Substitutions in a nanobody against a molybdopterin synthase subunit

The target is the molybdopterin synthase sulfur carrier subunit from Planctomycetota.

Target sequence: MEVQVRLFAGFREGRFNRRAVEVPDGSCLGDLFEQLDLPKGRATIRMVNGRHAELDCPLAADDVVAIFPAIAGG

Starting nanobody, numbered sequentially along the chain: QVQLVESGGRLVQTGGSLRLSCAASGDTSSIDLTGWFRQAPGKEREFVAAIMWFDNFRYYADSVAGRFTISRDNAKNTVALQMNSLKPEDTAIYYCAASSDDVSSDYFHYWGQGTQVTVSS

Modelled complex:
């Protein structure tokens, strides 16, 4: 299945800004993080379809996933 | 390169409404996400809402979903936060922030100075 992934700030480095990403059917948000090598332990804002989501949130086709930083830098 | 200026914060009663505005100036061509964070006394800064410049997709913290609406005026390079059904827990300094696709920061790079919102009982 395909999900729409939007990365912001430093999450883009070595990756992309916006992309349709293919994931196995039945994947959760945490599986997507592993596939993209995104940090799981940092304070991040994780959104699925405009709503906050935990790493165990199941994904569906055409979901909009956004990852942006939780706090300002220095 | 980008400056953000918030306005509209004031004292309101519980149940009231308030509209915050954030004006962006400078080289805004690389901004793709603008949003609002807030910081209550003694608490960490928390996410409130954001809007994607590409397609105006909107993101909300669960604590404000259904009460707050983020919107964008493309002609004015402004982002607004309409805050309805305000509660004392919404009392905070509200900060406008922006993400840029040409800055290598690990965080939202651009921040305003903040505007105080106080909700009385």
């Amino acid at each position: 299945m395909e999900v729409q992934v939007r990365l912001f700030a430093g999450f883009r480095e070595g990756r992309f800004n916006r992309r349709a990403v293919e994931v196995p059917d039945g994947s959760c948000l945490g599986d997507l993080f592993e596939q993209l090598d995104l940090p799981k332990g940092r304070a991040t804002i994780r959104m699925v379809n405009g709503r906050h989501a935990e790493l165990d949130c199941p994904l569906a086709a055409d979901d909009v996933v956004a990852i942006f930083p939780a706090i300002a830098g220095g | 390169q980008v400056q953000l200026v918030e306005s509209g914060g004031r004292l309101v009663q519980t149940g009231g409404s308030l509209r915050l505005s954030c004006a962006a100036s400078g080289d805004t061509s690389s901004i793709d996400l603008t949003g609002w964070f807030r910081q209550a006394p003694g608490k960490e800064r928390e996410f409130v809402a954001a809007i994607m410049w590409f397609d105006n997709f909107r993101y909300y913290a669960d604590s404000v979903a259904g009460r707050f609406t983020i919107s964008r005026d493309n002609a004015k390079n402004t982002v607004a936060l309409q805050m309805n059904s305000l509660k004392p827990e919404d009392t905070a300094i509200y900060y406008c922030a922006a993400s840029s696709d040409d800055v290598s920061s690990d965080y939202f790079h651009y921040w305003g100075q903040g505007t105080q919102v106080t909700v009385s009982s």

Every structure and outcome here is a computed prediction, and none has been checked by experiment.

1. Our first mutant is F54T+F57L, and predicted binding is reduced. In the starting nanobody, our first template, both rings belong to CDR2: F54 rests against target R18, and F57 against target R6, N49 and V64. The mutant cannot be placed reliably on the target, so we can only infer that smaller side chains cover this surface less well. We keep the template.

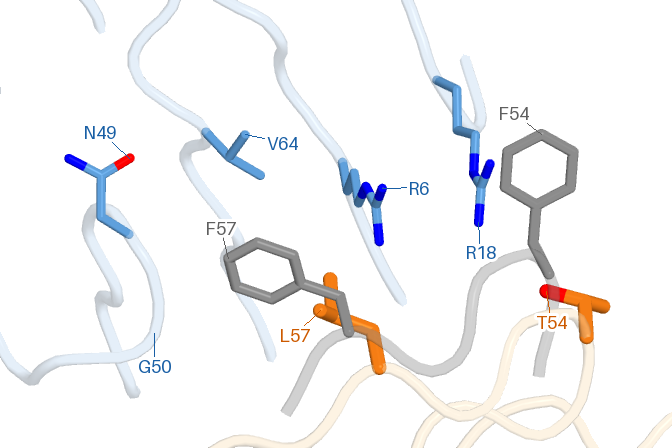
F54T+F57L beside target R6, R18, N49 and V64, with old side chains in gray, new ones in orange and target residues in blue. Each close-up shows one of several predicted models, with close polar atoms joined by dashes; the text goes by what most predictions agree on, which may be fewer bonds.

2. With D101E+D106T in CDR3, predicted binding is improved. D101 only grazes target R12 and N17, whereas glutamate, one methylene longer, forms a salt bridge with target R18. Position 106 stays in light contact near target G10. Binder D32 also pairs with R18, and binder S100 gains a backbone hydrogen bond to target R12. Better charge pairing is a plausible cause, though the substitutions are not separated. Both enter the template.

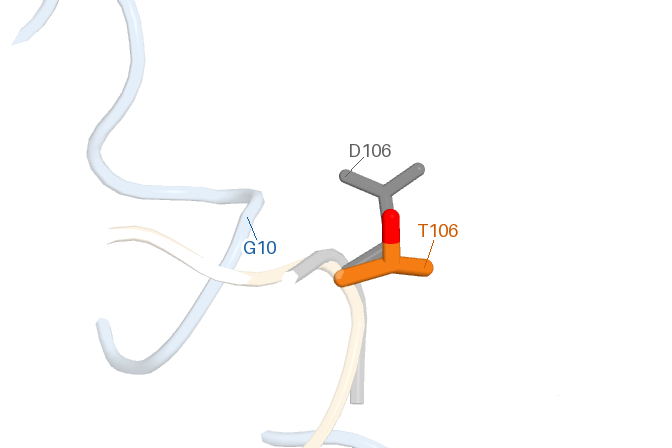
D106T next to target G10.

3. R58D+Y59N, in CDR2, leaves predicted binding greatly reduced. R58 hardly meets the target, but Y59 hydrogen-bonds to target R6 and lies across M47, G50, A66 and F68. No dependable complex emerges for the mutant. A small, polar asparagine probably suits that largely nonpolar patch poorly, although the charge reversal at 58 may contribute.

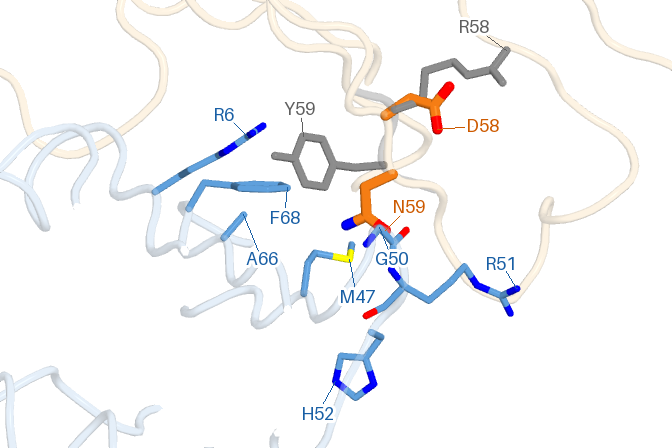
R58D+Y59N laid onto the template's pose, near target R6, M47, G50, A66 and F68.

4. Next is F57W+E101L, for which predicted binding is sharply reduced. In the template, F57 sits against target N49, G50 and V64, and E101 pairs with target R18. Leucine cannot make that salt bridge, and tryptophan may be too bulky for its site. The mutant's placement is uncertain, so either explanation is tentative.

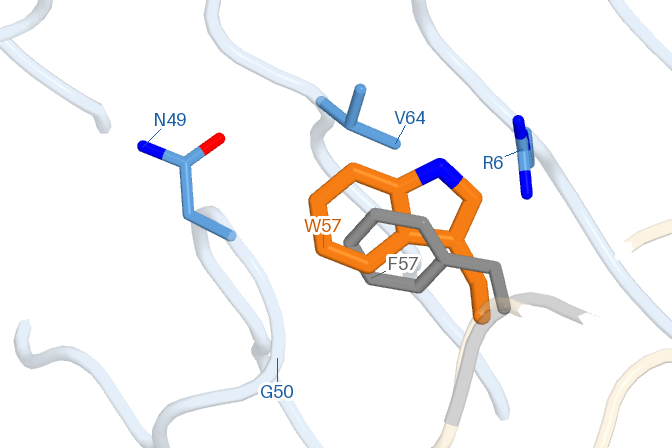
F57W among target R6, N49, G50 and V64.

5. L33F+Y107R changes CDR1 and CDR3, and predicted binding is reduced. F33 keeps leucine's contact with target F8 and adds F68. Y107, however, lies along target P69, I71, A72 and G73, and arginine only skims this C-terminal stretch. A flat ring probably covers these uncharged residues better than a flexible cation does, but F33 could share the blame.

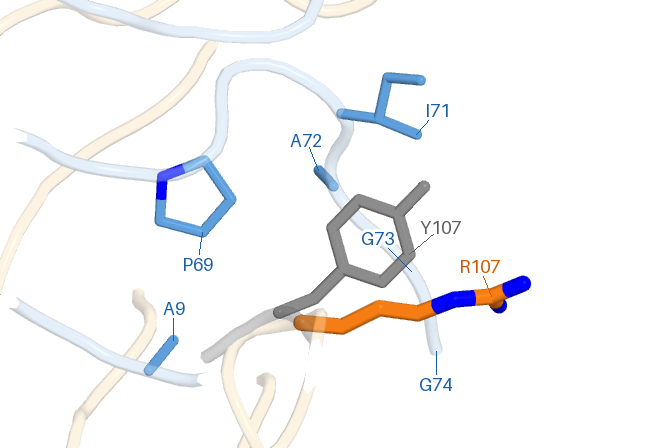
Y107R beside target A9, P69 and I71 through G74.

6. For L33F+S99P, predicted binding is also reduced. Template L33 contacts target F8, while S99 in CDR3 brushes target F8, A9 and R12. The modelled complex is too uncertain to give new contacts. Proline may distort the loop, or the larger ring at 33, shared with the previous mutant, may fit poorly. Neither is kept.

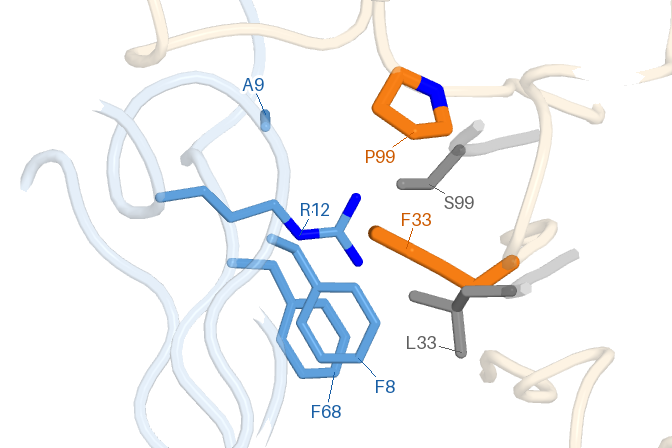
L33F+S99P near target F8, A9, R12 and F68.

7. The single substitution R58T gives improved predicted binding. Both side chains make only glancing contact with target G50. Elsewhere, binder F37 and R45 settle against target I71, and binder D32 loses its bridge to target R18. The local contacts do not explain the gain, though shedding a positive charge may help against an arginine-rich surface. T58 joins the template.

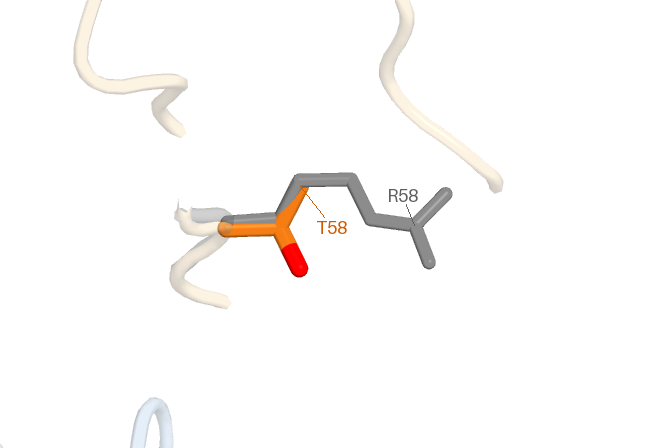
R58T, with no target residue close enough to be drawn.

8. With D55Q+F57V, predicted binding is greatly reduced. In CDR2, D55 forms a salt bridge with target R6, and F57 covers target N49, G50 and V64. Glutamine gives up the charge, and valine gives up much of the ring's reach. Either loss could matter, and there is no trustworthy model of the mutant complex to consult.

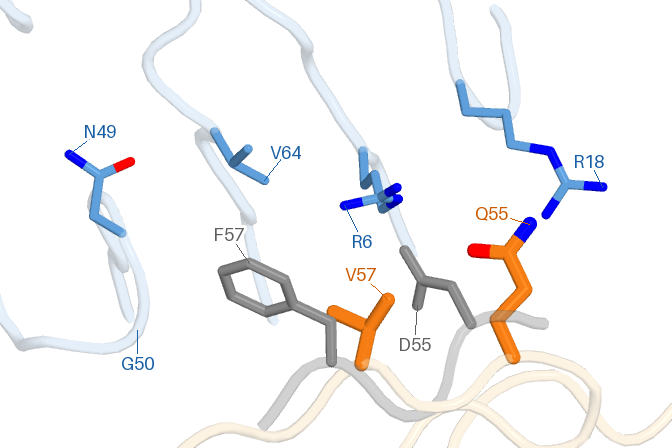
D55Q+F57V facing target R6, R18, N49 and V64.

9. Now take M52E+S99D: predicted binding is greatly improved. M52 in CDR2 leans on target F8 and R18; glutamate keeps the F8 contact and forms salt bridges with both target R6 and R18. Where S99 was barely engaged, aspartate fits against target F8 and A9, hydrogen-bonds to the A9 backbone and pairs with R12. Binder V103 adds a backbone hydrogen bond to that same arginine. The acids appear to complement the positive charges around F8, though we cannot divide the credit. Both are carried forward.

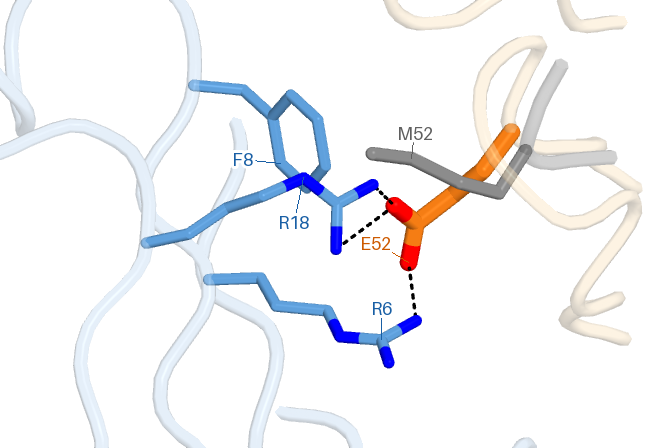
M52E with target R6, F8 and R18.

10. L33M leaves predicted binding essentially unchanged. Leucine and methionine both touch target F8 and F68, so a flexible nonpolar chain of similar size seems to serve equally well against these rings. The template retains leucine.

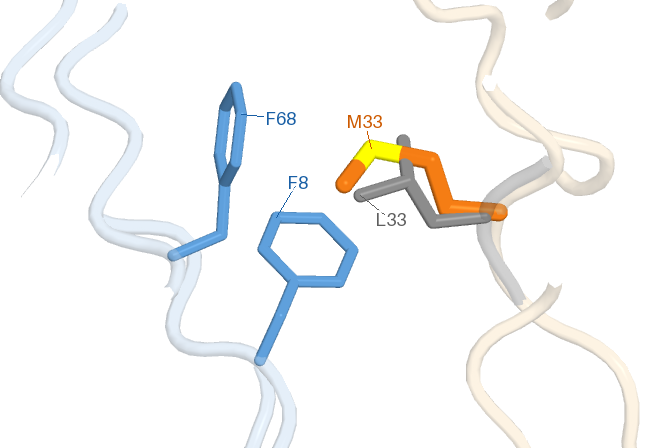
L33M against target F8 and F68.

11. In Y59S+S105N, predicted binding is reduced. Serine at 59 still reaches target M47 and G50, but loses the tyrosine's contacts with A66 and F68. In CDR3, N105 preserves the main-chain hydrogen bond that S105 makes with target G10. The uncovered nonpolar patch is therefore the likelier cause, and the template stands.

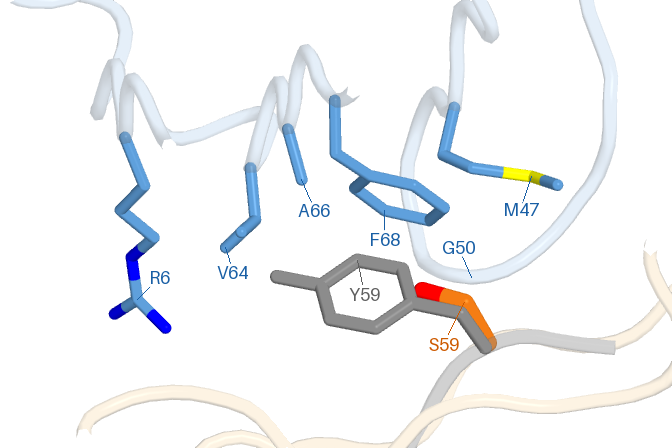
Y59S over target M47, G50, A66 and F68.

12. Y59I+F108W gives strongly reduced predicted binding. W108 in CDR3 keeps phenylalanine's contacts with target F68 and P69, and even adds a hydrogen bond to the P69 backbone. I59 holds target M47 and F68 but loses G50 and A66. Nearby, binder Y60 loses its backbone bond to target G50, and binder D62 its salt bridge to target R51. A beta-branched residue at 59 may unsettle this segment, although tryptophan's role is not isolated.

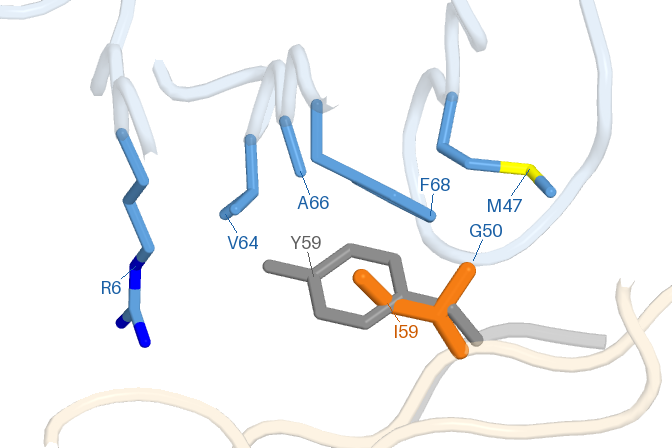
Y59I near target M47, G50, A66 and F68.

13. E101D restores the starting residue, and predicted binding is about unchanged. In the current template, E101 hydrogen-bonds to target N17, while the shorter aspartate only brushes target R12 and N17. Glutamate's extra reach may matter little now that binder E52 pairs with target R18. We stay with E101.

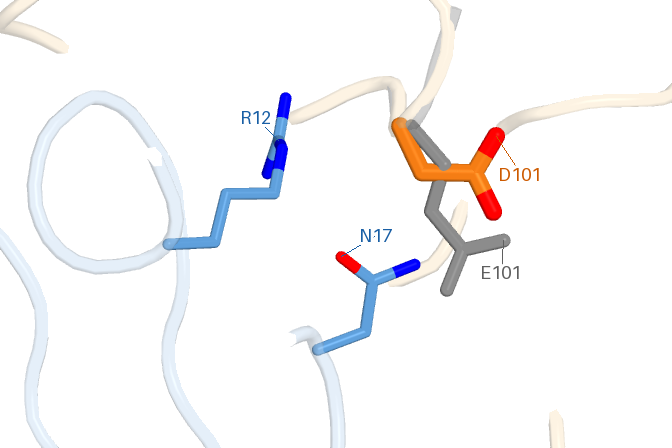
E101D beside target R12 and N17.

14. For E52L+F108M, predicted binding is greatly reduced. Leucine still lies against target R6 and F8, but the salt bridges to R6 and R18 disappear. Methionine at 108 keeps target P69 and loses F68. This suggests that shape alone is insufficient at 52, though the missing aromatic contact may also be costly.

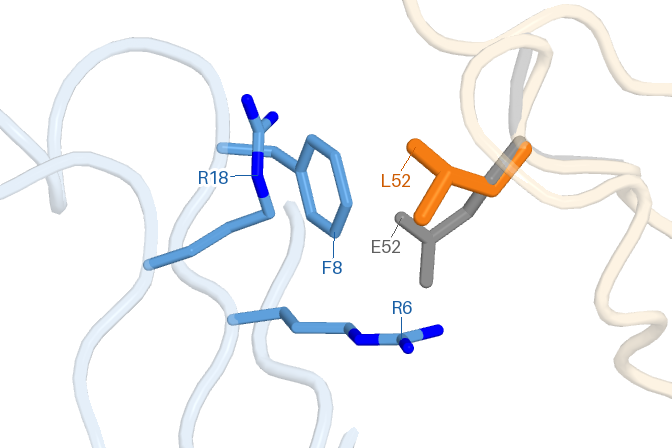
E52L among target R6, F8 and R18.

15. F57I+F108L replaces two rings with aliphatic chains, and predicted binding is reduced. Position 57 keeps target V64 but lets go of N49, while position 108 keeps target P69 but lets go of F68. Both remain hydrophobic, so the breadth of one or both rings is probably what is missed.

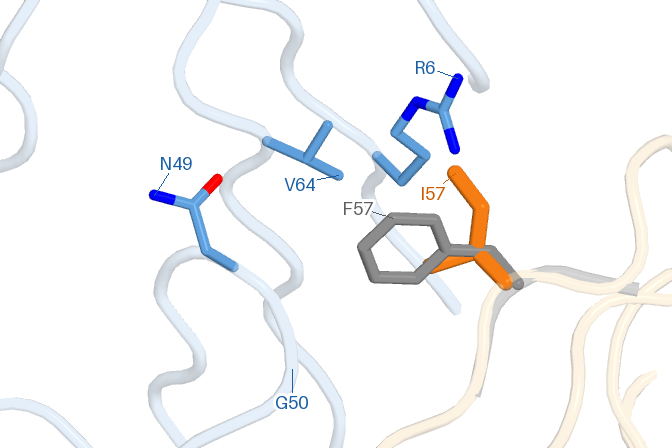
F57I near target R6, N49, G50 and V64.

16. In CDR1, D32P+L33S results in reduced predicted binding. D32 rests on target F8 and forms a salt bridge with R12; proline does neither, merely grazing target R18. Serine at 33 retains target F8 but no longer reaches F68. Lost charge pairing and thinner nonpolar cover could each contribute, and the template is retained.

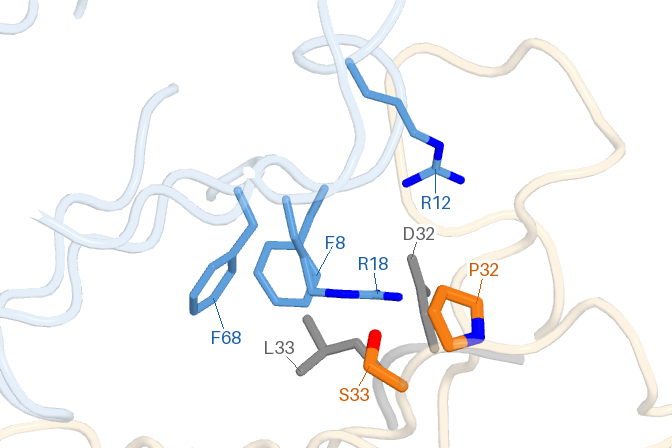
D32P+L33S with target F8, R12, R18 and F68.

17. With Y59L+S100Y, predicted binding is sharply reduced. Leucine touches the same target residues as Y59: M47, G50, A66 and F68. Y100 loses serine's backbone hydrogen bond to target R12, and binder V103 loses its own, although binder E101 gains one. A bulky residue may rearrange CDR3, or leucine may fit less closely, but the contacts do not fully explain so large a drop.

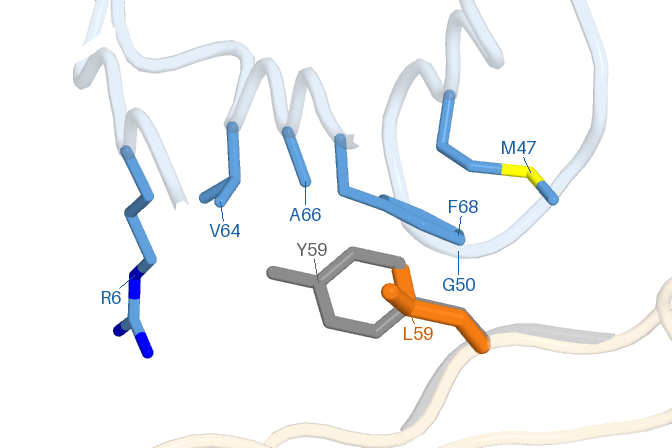
Y59L against target M47, G50, A66 and F68.

18. S105N alone leaves predicted binding effectively unchanged. The hydrogen bond to target G10 persists, as we might expect for a bond between two backbones. This also points to Y59S as the damaging substitution in mutant 11. The template keeps serine.

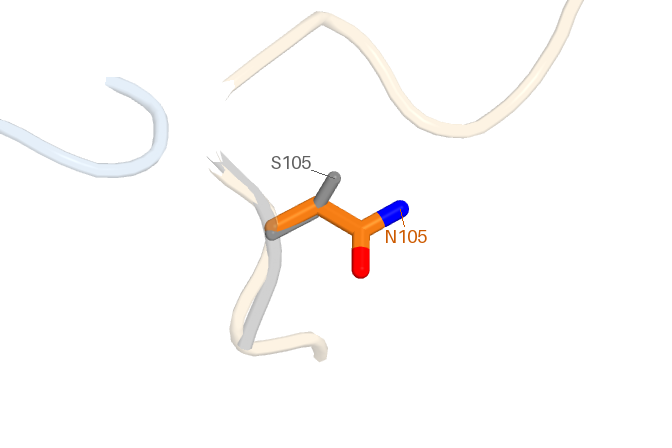
S105N, with no target residue near enough to be shown.

The best design is mutant 9, which carries M52E+R58T+S99D+D101E+D106T relative to the start. Its predicted binding is greatly improved over the starting nanobody, and its interface is modelled with confidence.

Final sequence: QVQLVESGGRLVQTGGSLRLSCAASGDTSSIDLTGWFRQAPGKEREFVAAIEWFDNFTYYADSVAGRFTISRDNAKNTVALQMNSLKPEDTAIYYCAADSEDVSSTYFHYWGQGTQVTVSS

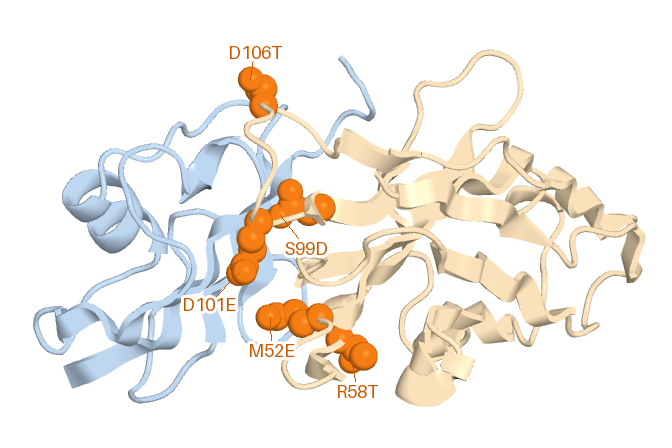
The final complex, with the target in pale blue, the binder in pale orange and side chains that differ from the start as orange spheres.

So what does this target want? The predictions favor acidic side chains facing its R6, R12 and R18, supplied here by binder D32, E52, D55 and D99. The largest gain comes from E52 and D99 together, both of which pair with arginine while resting against target F8. Backbone hydrogen bonds from CDR3 to target G10 and R12, and from binder Y60 to target G50, flank these charges.

The predictions also favor broad nonpolar contact, with binder Y59 over target M47, A66 and F68. Binder F57 on target N49 and V64, F108 on target F68 and P69, and Y107 along the target's tail look worth keeping too, although that evidence comes from paired substitutions. Threonine is preferred to arginine at binder position 58, and methionine at 33, aspartate at 101 and asparagine at 105 are each tolerated. What the predictions disfavor are mutants that neutralize the arginine-facing acids or swap the interface rings for other side chains, even hydrophobic ones.